Biochemist: The target is a phage associated protein from Neisseria: MIDKQTFLQAFIVHLQVNQIPFKEKSDHIHLSQSNQRFFLEMIAYENGTFETLITDLGNGSFAKREQGEWVDANDLKARLLSYQDILNKAR

The starting nanobody, numbered sequentially, is: EVQLVESGGGLVQPGRSLTLSCAASGFTLSDYLAGWYRQAPGKQRELVAAIFDESTIYADSVKGRFTISRDNAKNSIYLQMNSLRPEDTALYYCAAFGGYLHIPSYWGQGTQVTVSS

A model of the two together, with the target as the first chain:
């Protein structure tokens, strides 16, 4: 049986392979990415929830704010990819 | 309570330097993206510089002249402004974005920088 901690470890491997900075805490991981326009933060909790914030650095407002549940590592990866698409459309 | 307090603004001549300081209380600033914004009369607020972890971000108009730094022991960030120009005249704000569990923005009250001969 695969649990949430095993899925988080698989997601951490994904972050490491792609050189995405993150901090690991006892019950969650917190990753961030930025460019000149956007600052992304995503927090994935061991309890199966997540929070995401994308800040428009140009004016300090929120470009995206989202929270919800994740089910496995592929779900977390897909969400991260969708956020990275926003960052890649800078300007 | 949560506060960001700017200091160090003033009136200076073109070509001179200033250092702005921003002290945070009520939260740990190094957990956030922290930075400096400015707003001149009649213009939109714009990013000047930001810092998080090992990374820094600068607006193109200030690259090479301004340097952001952080002192975690003092829970503060700084903006060293060299080679000041009249177009740098603005109200400068300290801000913190993101953060653990609660993703609020914190803003200071601003410190005025005026570059004029």
């Amino acid at each position: 049986m695969i649990d949430k901690q095993t899925f988080l470890q698989a997601f951490i491997v994904h972050l490491q392979v792609n050189q995405i900075p993150f901090k690991e805490k006892s019950d969650h991981i917190h990753l961030s990415q930025s460019n000149q326009r956007f600052f992304l933060e995503m927090i994935a909790y061991e309890n199966g929830t997540f929070e995401t914030l994308i800040t428009d650095l140009g004016n300090g407002s929120f470009a995206k704010r989202e929270q919800g549940e994740w089910v496995d590592a592929n779900d977390l990866k897909a969400r991260l990819l969708s956020y990275q698409d926003i960052l890649n459309k800078a300007r | 309570e949560v506060q960001l307090v700017e200091s160090g603004g003033g009136l200076v001549q073109p070509g001179r330097s200033l250092t702005l300081s921003c002290a945070a209380s009520g939260f740990t600033l190094s957990d956030y993206l922290a930075g400096w914004y400015r707003q001149a009369p009649g213009k939109q607020r714009e990013l000047v510089a930001a810092i998080f972890d090992e990374s820094t971000i600068y607006a193109d108009s200030v690259k090479g002249r301004f340097t952001i730094s952080r002192d975690n022991a003092k829970n503060s960030i700084y903006l060293q402004m060299n080679s000041l120009r009249p177009e740098d005249t603005a109200l400068y704000y300290c801000a913190a974005f993101g953060g653990y569990l609660h993703i609020p923005s914190y803003w200071g009250q601003g410190t005025q920088v005026t570059v004029s001969s």

Structural biologist: Every structure and effect on binding here is computed, not measured.

Biochemist: Does giving the binder leucine in place of Gly98 and phenylalanine in place of Tyr100, neither with reliable contacts beforehand, strengthen or weaken the complex?

Structural biologist: It is predicted to weaken it, so the start remains the running best. Neither version docks convincingly, which leaves the reason open.

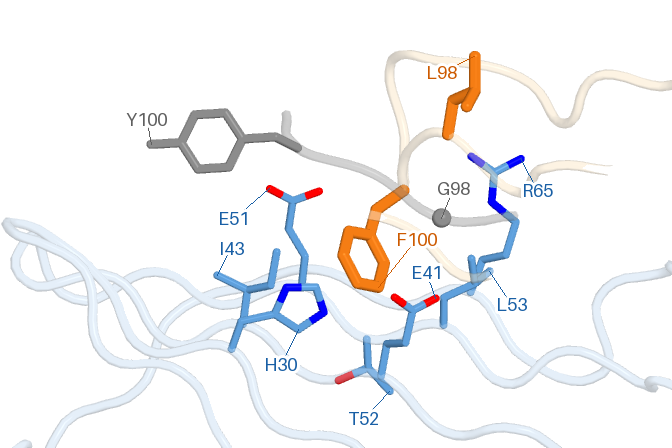
Leucine in place of Gly98 and phenylalanine in place of Tyr100 near target Glu41 and Ile43, with old side chains gray (overlaid on the new pose), new ones orange and target residues blue. Here and below, any dashes link polar atoms that lie close in one sampled model; the description keeps to bonds found in a majority of the models.

Biochemist: Do asparagine in place of His102 and arginine in place of Pro104, also in the unsettled CDR3 loop, loosen or tighten the grip?

Structural biologist: They tighten the predicted grip, and both carry forward. A pose emerges, with Asn102 grazing target Glu51 and Gln67, and Arg104 grazing target Phe62. Such faint contacts explain little; perhaps losing proline frees the loop.

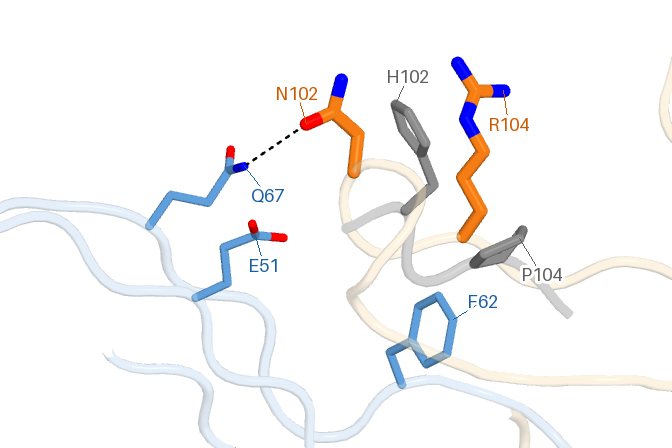
Asparagine in place of His102 and arginine in place of Pro104, with target Glu51, Phe62 and Gln67.

Biochemist: Binder Phe97 rests on target Thr55, Gly60 and Phe62, while Gly99 skims the target around Glu41. How is binding with histidine in place of Phe97 and arginine in place of Gly99?

Structural biologist: About the same in the prediction, so neither stays. The pose shifts, Arg99 forms a salt bridge with target Glu41, and His97 keeps only target Gly60. Gain and loss may cancel.

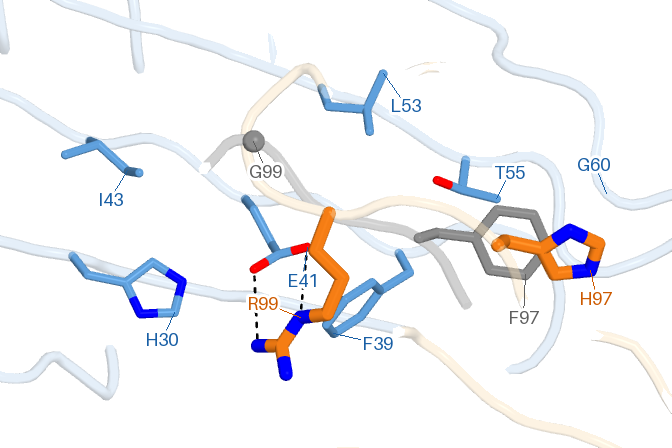
Histidine in place of Phe97 and arginine in place of Gly99, with target Glu41, Thr55 and Gly60.

Biochemist: Does proline in place of Gly98, which brushes target Glu41 and Leu53, strengthen or weaken the complex?

Structural biologist: It weakens the modelled complex, and no reliable pose remains. Proline may restrict a backbone shape the loop needs.

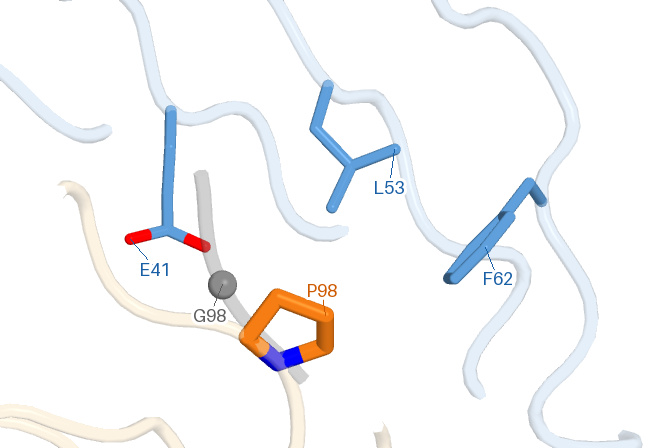
Proline in place of Gly98, with target Glu41, Leu53 and Phe62.

Biochemist: Binder Ile103 lies against target Glu51, Leu53, Arg65 and Gln67. What does phenylalanine in place of Ile103 do to the grip?

Structural biologist: The computed grip tightens, giving a new running best. Phe103 packs against target Glu51, Thr52, Leu53 and Gln67. Its backbone hydrogen-bonds to target Arg65, and that of binder Leu101 to target Glu51. The broad ring probably covers these strands better.

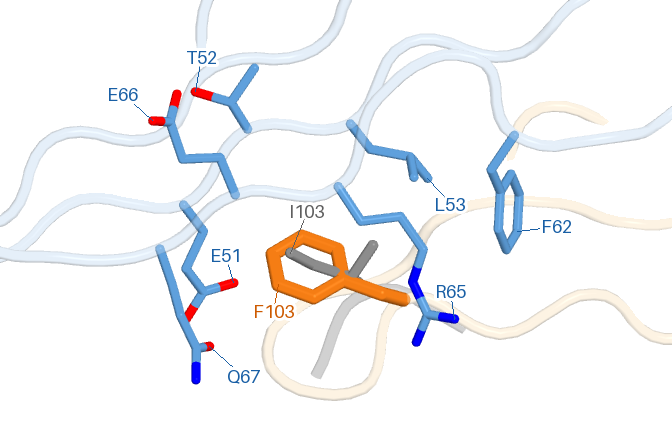
Phenylalanine in place of Ile103, with target Glu51, Thr52, Leu53, Arg65 and Gln67.

Biochemist: How well does it bind with threonine in place of that Phe103 and serine in place of Arg104, which grazes target Phe62?

Structural biologist: Less well, by prediction. Thr103 reaches only target Phe62 and Arg65, and Ser104 has no lasting partner. Threonine may be too small, though the swaps aren't separated.

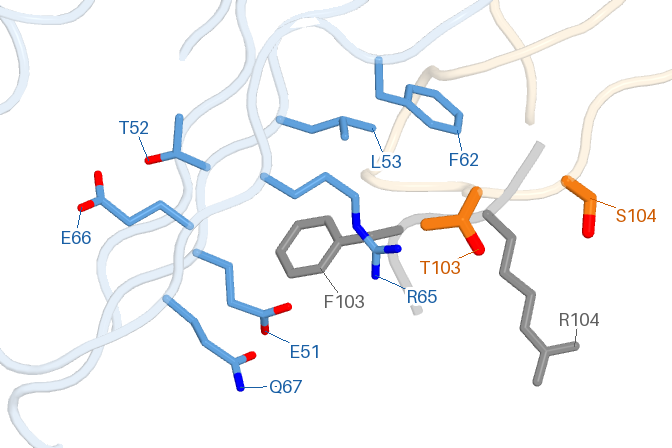
Threonine in place of Phe103 and serine in place of Arg104, with target Leu53, Phe62 and Arg65.

Biochemist: Binder Tyr58 and Asn102 just reach target Gln36 and Arg65, respectively. Do arginine in place of Tyr58 and aspartate in place of Asn102 strengthen or weaken the complex?

Structural biologist: They greatly weaken the predicted complex. Neither holds a contact, and binder Tyr100 and Leu101 lose hydrogen bonds. The faint original contacts don't explain so large a drop.

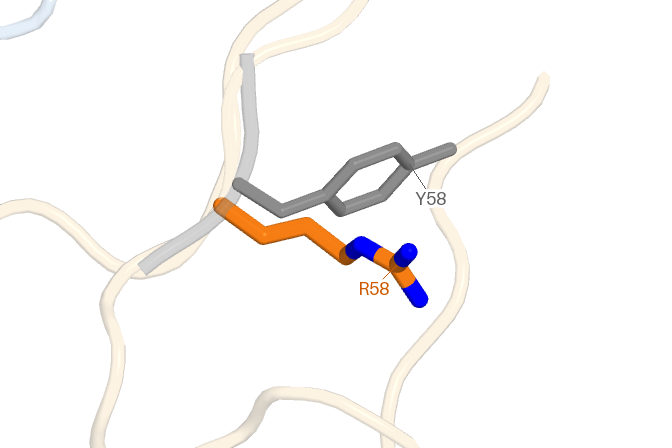
Arginine in place of Tyr58, with no target residue close enough to draw.

Biochemist: In CDR1, Leu33 nestles against target Phe39, Thr55 and Leu57. Does methionine in place of Leu33 loosen or tighten the grip?

Structural biologist: It loosens the modelled grip. Met33 keeps target Phe39 and Leu57 but misses Thr55. Both side chains are hydrophobic, so leucine's shape probably matters.

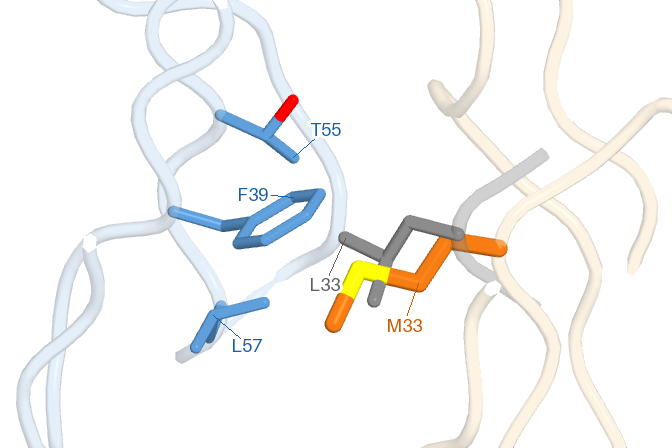
Methionine in place of Leu33, with target Phe39, Thr55 and Leu57.

Biochemist: How is binding with proline in place of Phe103, on the target's Leu53 patch, and lysine in place of Arg104, beside target Phe62?

Structural biologist: It is expected to be poorer. Pro103 touches just target Leu53 and Arg65, and Lys104 nothing steadily. Proline offers neither a broad ring nor a backbone NH, which may contribute.

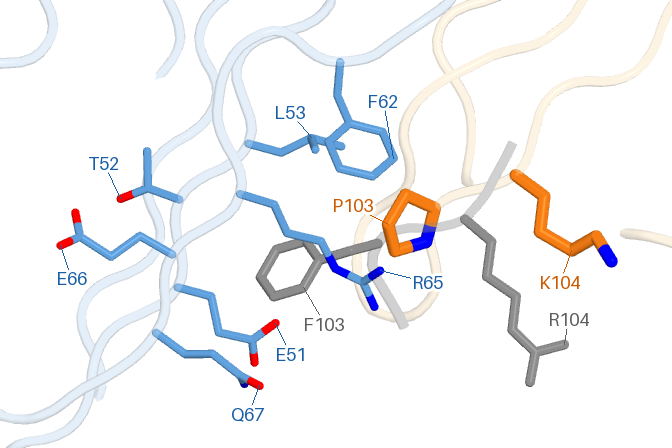
Proline in place of Phe103 and lysine in place of Arg104, with target Leu53, Phe62 and Arg65.

Biochemist: Binder Tyr100 hydrogen-bonds to target His28 and His30 and leans on Ile43. Do proline in place of Tyr100 and tryptophan in place of Phe103, on its usual patch, strengthen or weaken the complex?

Structural biologist: They weaken it in the prediction. Trp103 packs widely, but Pro100 trades the tyrosine's contacts for a backbone hydrogen bond to target Tyr45. That loss may outweigh anything the larger ring adds.

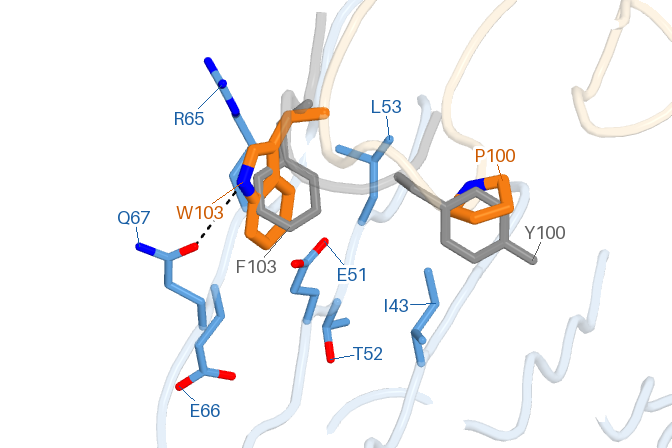
Proline in place of Tyr100 and tryptophan in place of Phe103, with target Ile43, Leu53 and Arg65.

Biochemist: Binder Phe52 sits on target Ser32 and Phe39, and binder Ser105 on target Phe62. How does the grip respond to glutamine in place of Phe52 and methionine in place of Ser105?

Structural biologist: The computed grip is far weaker. Gln52 keeps only target Phe39. Met105 covers target Gly60 and Phe62, possibly displacing binder Phe97, which loses the latter contact.

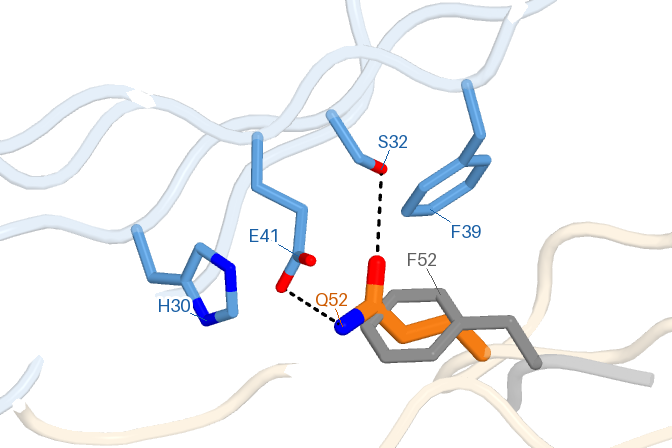
Glutamine in place of Phe52, with target Ser32 and Phe39.

Biochemist: How well does it bind with arginine in place of Asn102, which skims target Arg65, and methionine in place of Phe103, over target Glu51 to Leu53?

Structural biologist: Less well, as modelled. Arg102 makes only glancing contact, and Met103 meets target Leu53, Phe62 and Arg65 but not Glu51, Thr52 or Gln67. A flexible chain may replace the ring poorly.

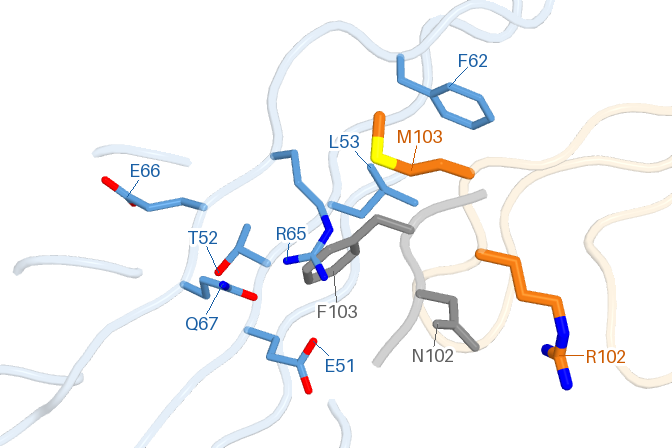
Arginine in place of Asn102 and methionine in place of Phe103, with target Leu53, Phe62 and Arg65.

Biochemist: Do valine in place of Leu33 and proline in place of Phe103, on the target's Phe39 and Leu53 patches respectively, strengthen or weaken the complex?

Structural biologist: They are predicted to weaken it sharply. Val33 keeps only target Phe39, probably being too short, while Pro103 loses target Glu51, Thr52 and Gln67. This step thins two patches at once.

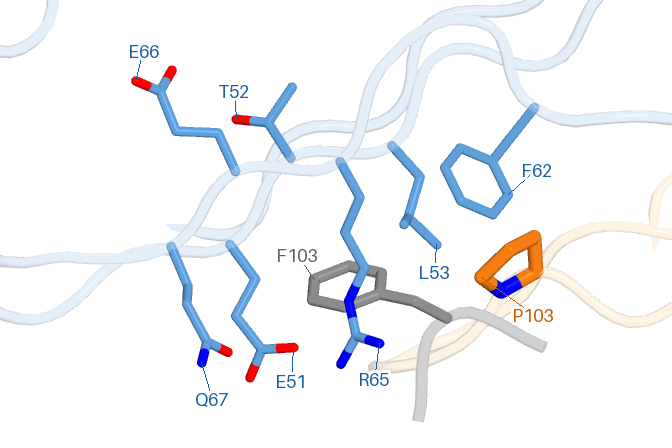
Proline in place of Phe103, with target Leu53, Phe62 and Arg65.

Biochemist: Does tyrosine in place of Phe97, against target Thr55, Gly60 and Phe62, loosen or tighten the grip?

Structural biologist: It loosens the predicted grip. The ring exchanges target Phe62 for Leu57, and binder Leu33, Tyr37 and Phe52 each lose some packing. Accommodating the hydroxyl may disturb the fit.

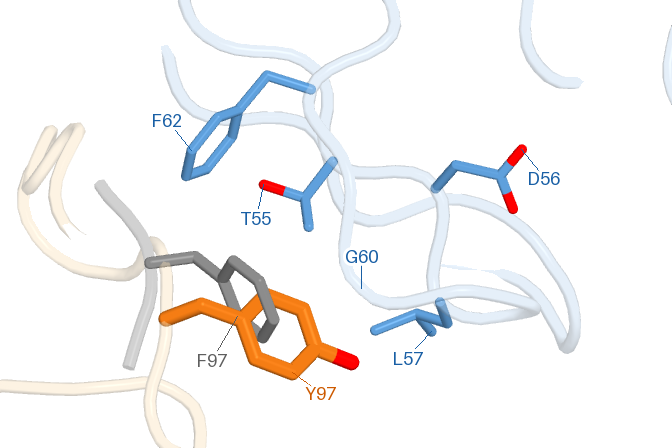
Tyrosine in place of Phe97, with target Thr55, Leu57, Gly60 and Phe62.

Biochemist: How is binding with isoleucine in place of Phe103, over target Leu53, and alanine in place of Ser105, against target Phe62?

Structural biologist: It is computed to be poorer. Ile103 touches only target Phe62, and Ala105 has no stable contact. That fits the earlier preference for phenylalanine, though losing serine may also count.

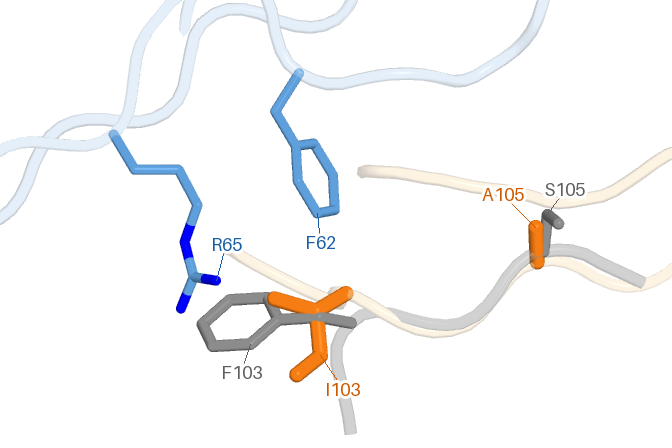
Isoleucine in place of Phe103 and alanine in place of Ser105 near target Phe62 and Arg65, with the old binder overlaid on the new pose.

Biochemist: Do leucine in place of Phe52 and asparagine in place of Phe103, the rings on target Phe39 and Leu53, strengthen or weaken the complex?

Structural biologist: They weaken the modelled complex. Leu52 loses target Ser32, and Asn103 hardly reaches its patch. A new salt bridge from binder Asp31 to target Lys23 apparently cannot make up for that packing.

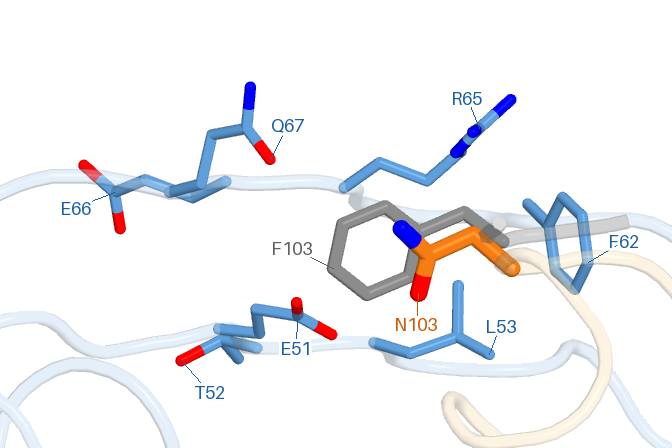
Asparagine in place of Phe103, with target Glu51, Leu53, Phe62 and Arg65.

Biochemist: Binder Gly98 brushes target Glu41 and Leu53, and Gly99 only the former. What do threonine in place of Gly98 and alanine in place of Gly99 do to the grip?

Structural biologist: The predicted grip is far stronger, making this the running best. Thr98 still makes little contact, but Ala99 packs against target Glu41, Ile43 and Leu53, with a backbone hydrogen bond to that glutamate. Binder Phe103 gains target Phe62, although it and Leu101 lose their backbone bonds. The methyl may fill a gap, and replacing glycines may steady the loop, but neither swap is isolated.

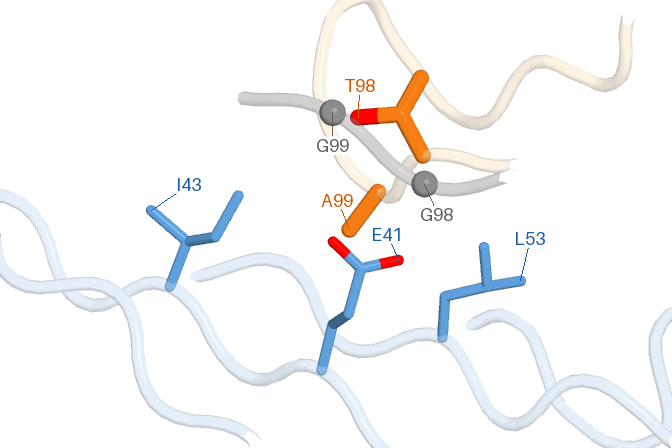
Threonine in place of Gly98 and alanine in place of Gly99 near target Glu41, Ile43 and Leu53, with the old binder overlaid on the new pose.

Biochemist: Binder Tyr100 now engages target His28, His30 and Ile43, and Phe103 spans the strands bearing target Leu53 and Arg65. How is binding with arginine in place of Tyr100 and proline in place of Phe103?

Structural biologist: Far poorer, by prediction. Arg100 keeps target Ile43 and makes a backbone hydrogen bond to target Glu51, but leaves both histidines, while Pro103 has no lasting contact. Losing both aromatic rings probably strips away too much packing.

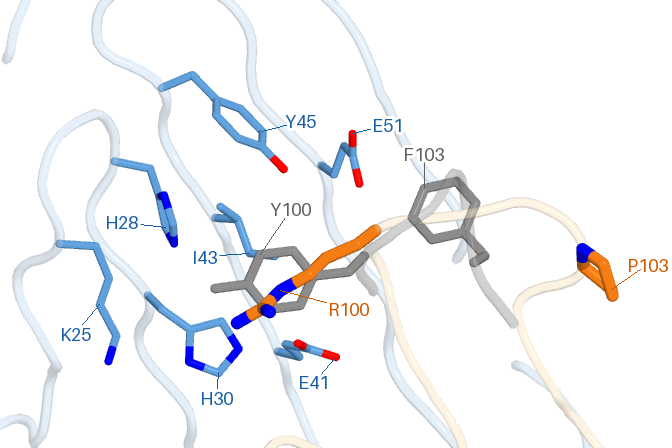
Arginine in place of Tyr100 and proline in place of Phe103, with target His28, His30, Ile43 and Glu51.

Biochemist: Which design comes out best overall?

Structural biologist: The one carrying Thr98, Ala99, Asn102, Phe103 and Arg104. It has a confidently modelled interface and is predicted to bind far better than the start: EVQLVESGGGLVQPGRSLTLSCAASGFTLSDYLAGWYRQAPGKQRELVAAIFDESTIYADSVKGRFTISRDNAKNSIYLQMNSLRPEDTALYYCAAFTAYLNFRSYWGQGTQVTVSS

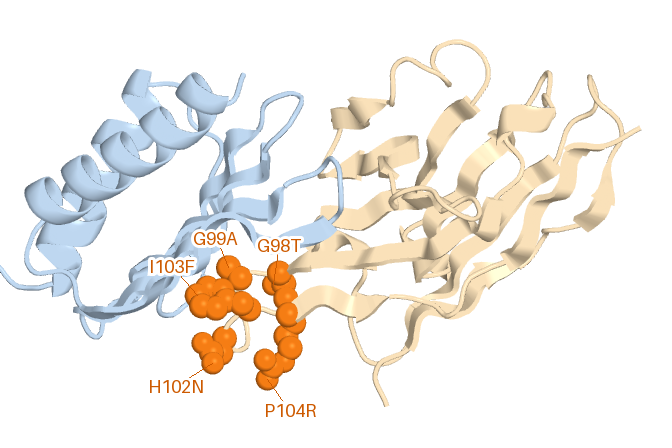
The whole final complex, target pale blue and binder pale orange, with side chains that differ from the start as orange spheres.

Biochemist: What does this target want from a binder?

Structural biologist: The predictions favor close packing across its strands. In the binder's CDR3, that means phenylalanine at 103 over target Leu53 and its neighbors, phenylalanine at 97 against target Thr55, Gly60 and Phe62, and threonine and alanine together at 98 and 99. Tyrosine at 100 appears to suit the target's histidines, though it is never changed alone.

Outside that loop, they favor leucine at 33. The final model also sets binder Phe52 on target Phe39 and pairs binder Asp53 with target Lys23, while framework Tyr37, Arg45 and Leu47 hydrogen-bond to the target backbone from Leu57 to Asn59.

They disfavor proline at 98 and even modest changes such as methionine at 33 or tyrosine at 97. Every step that gives up Phe103 also fares worse, although each includes a second swap.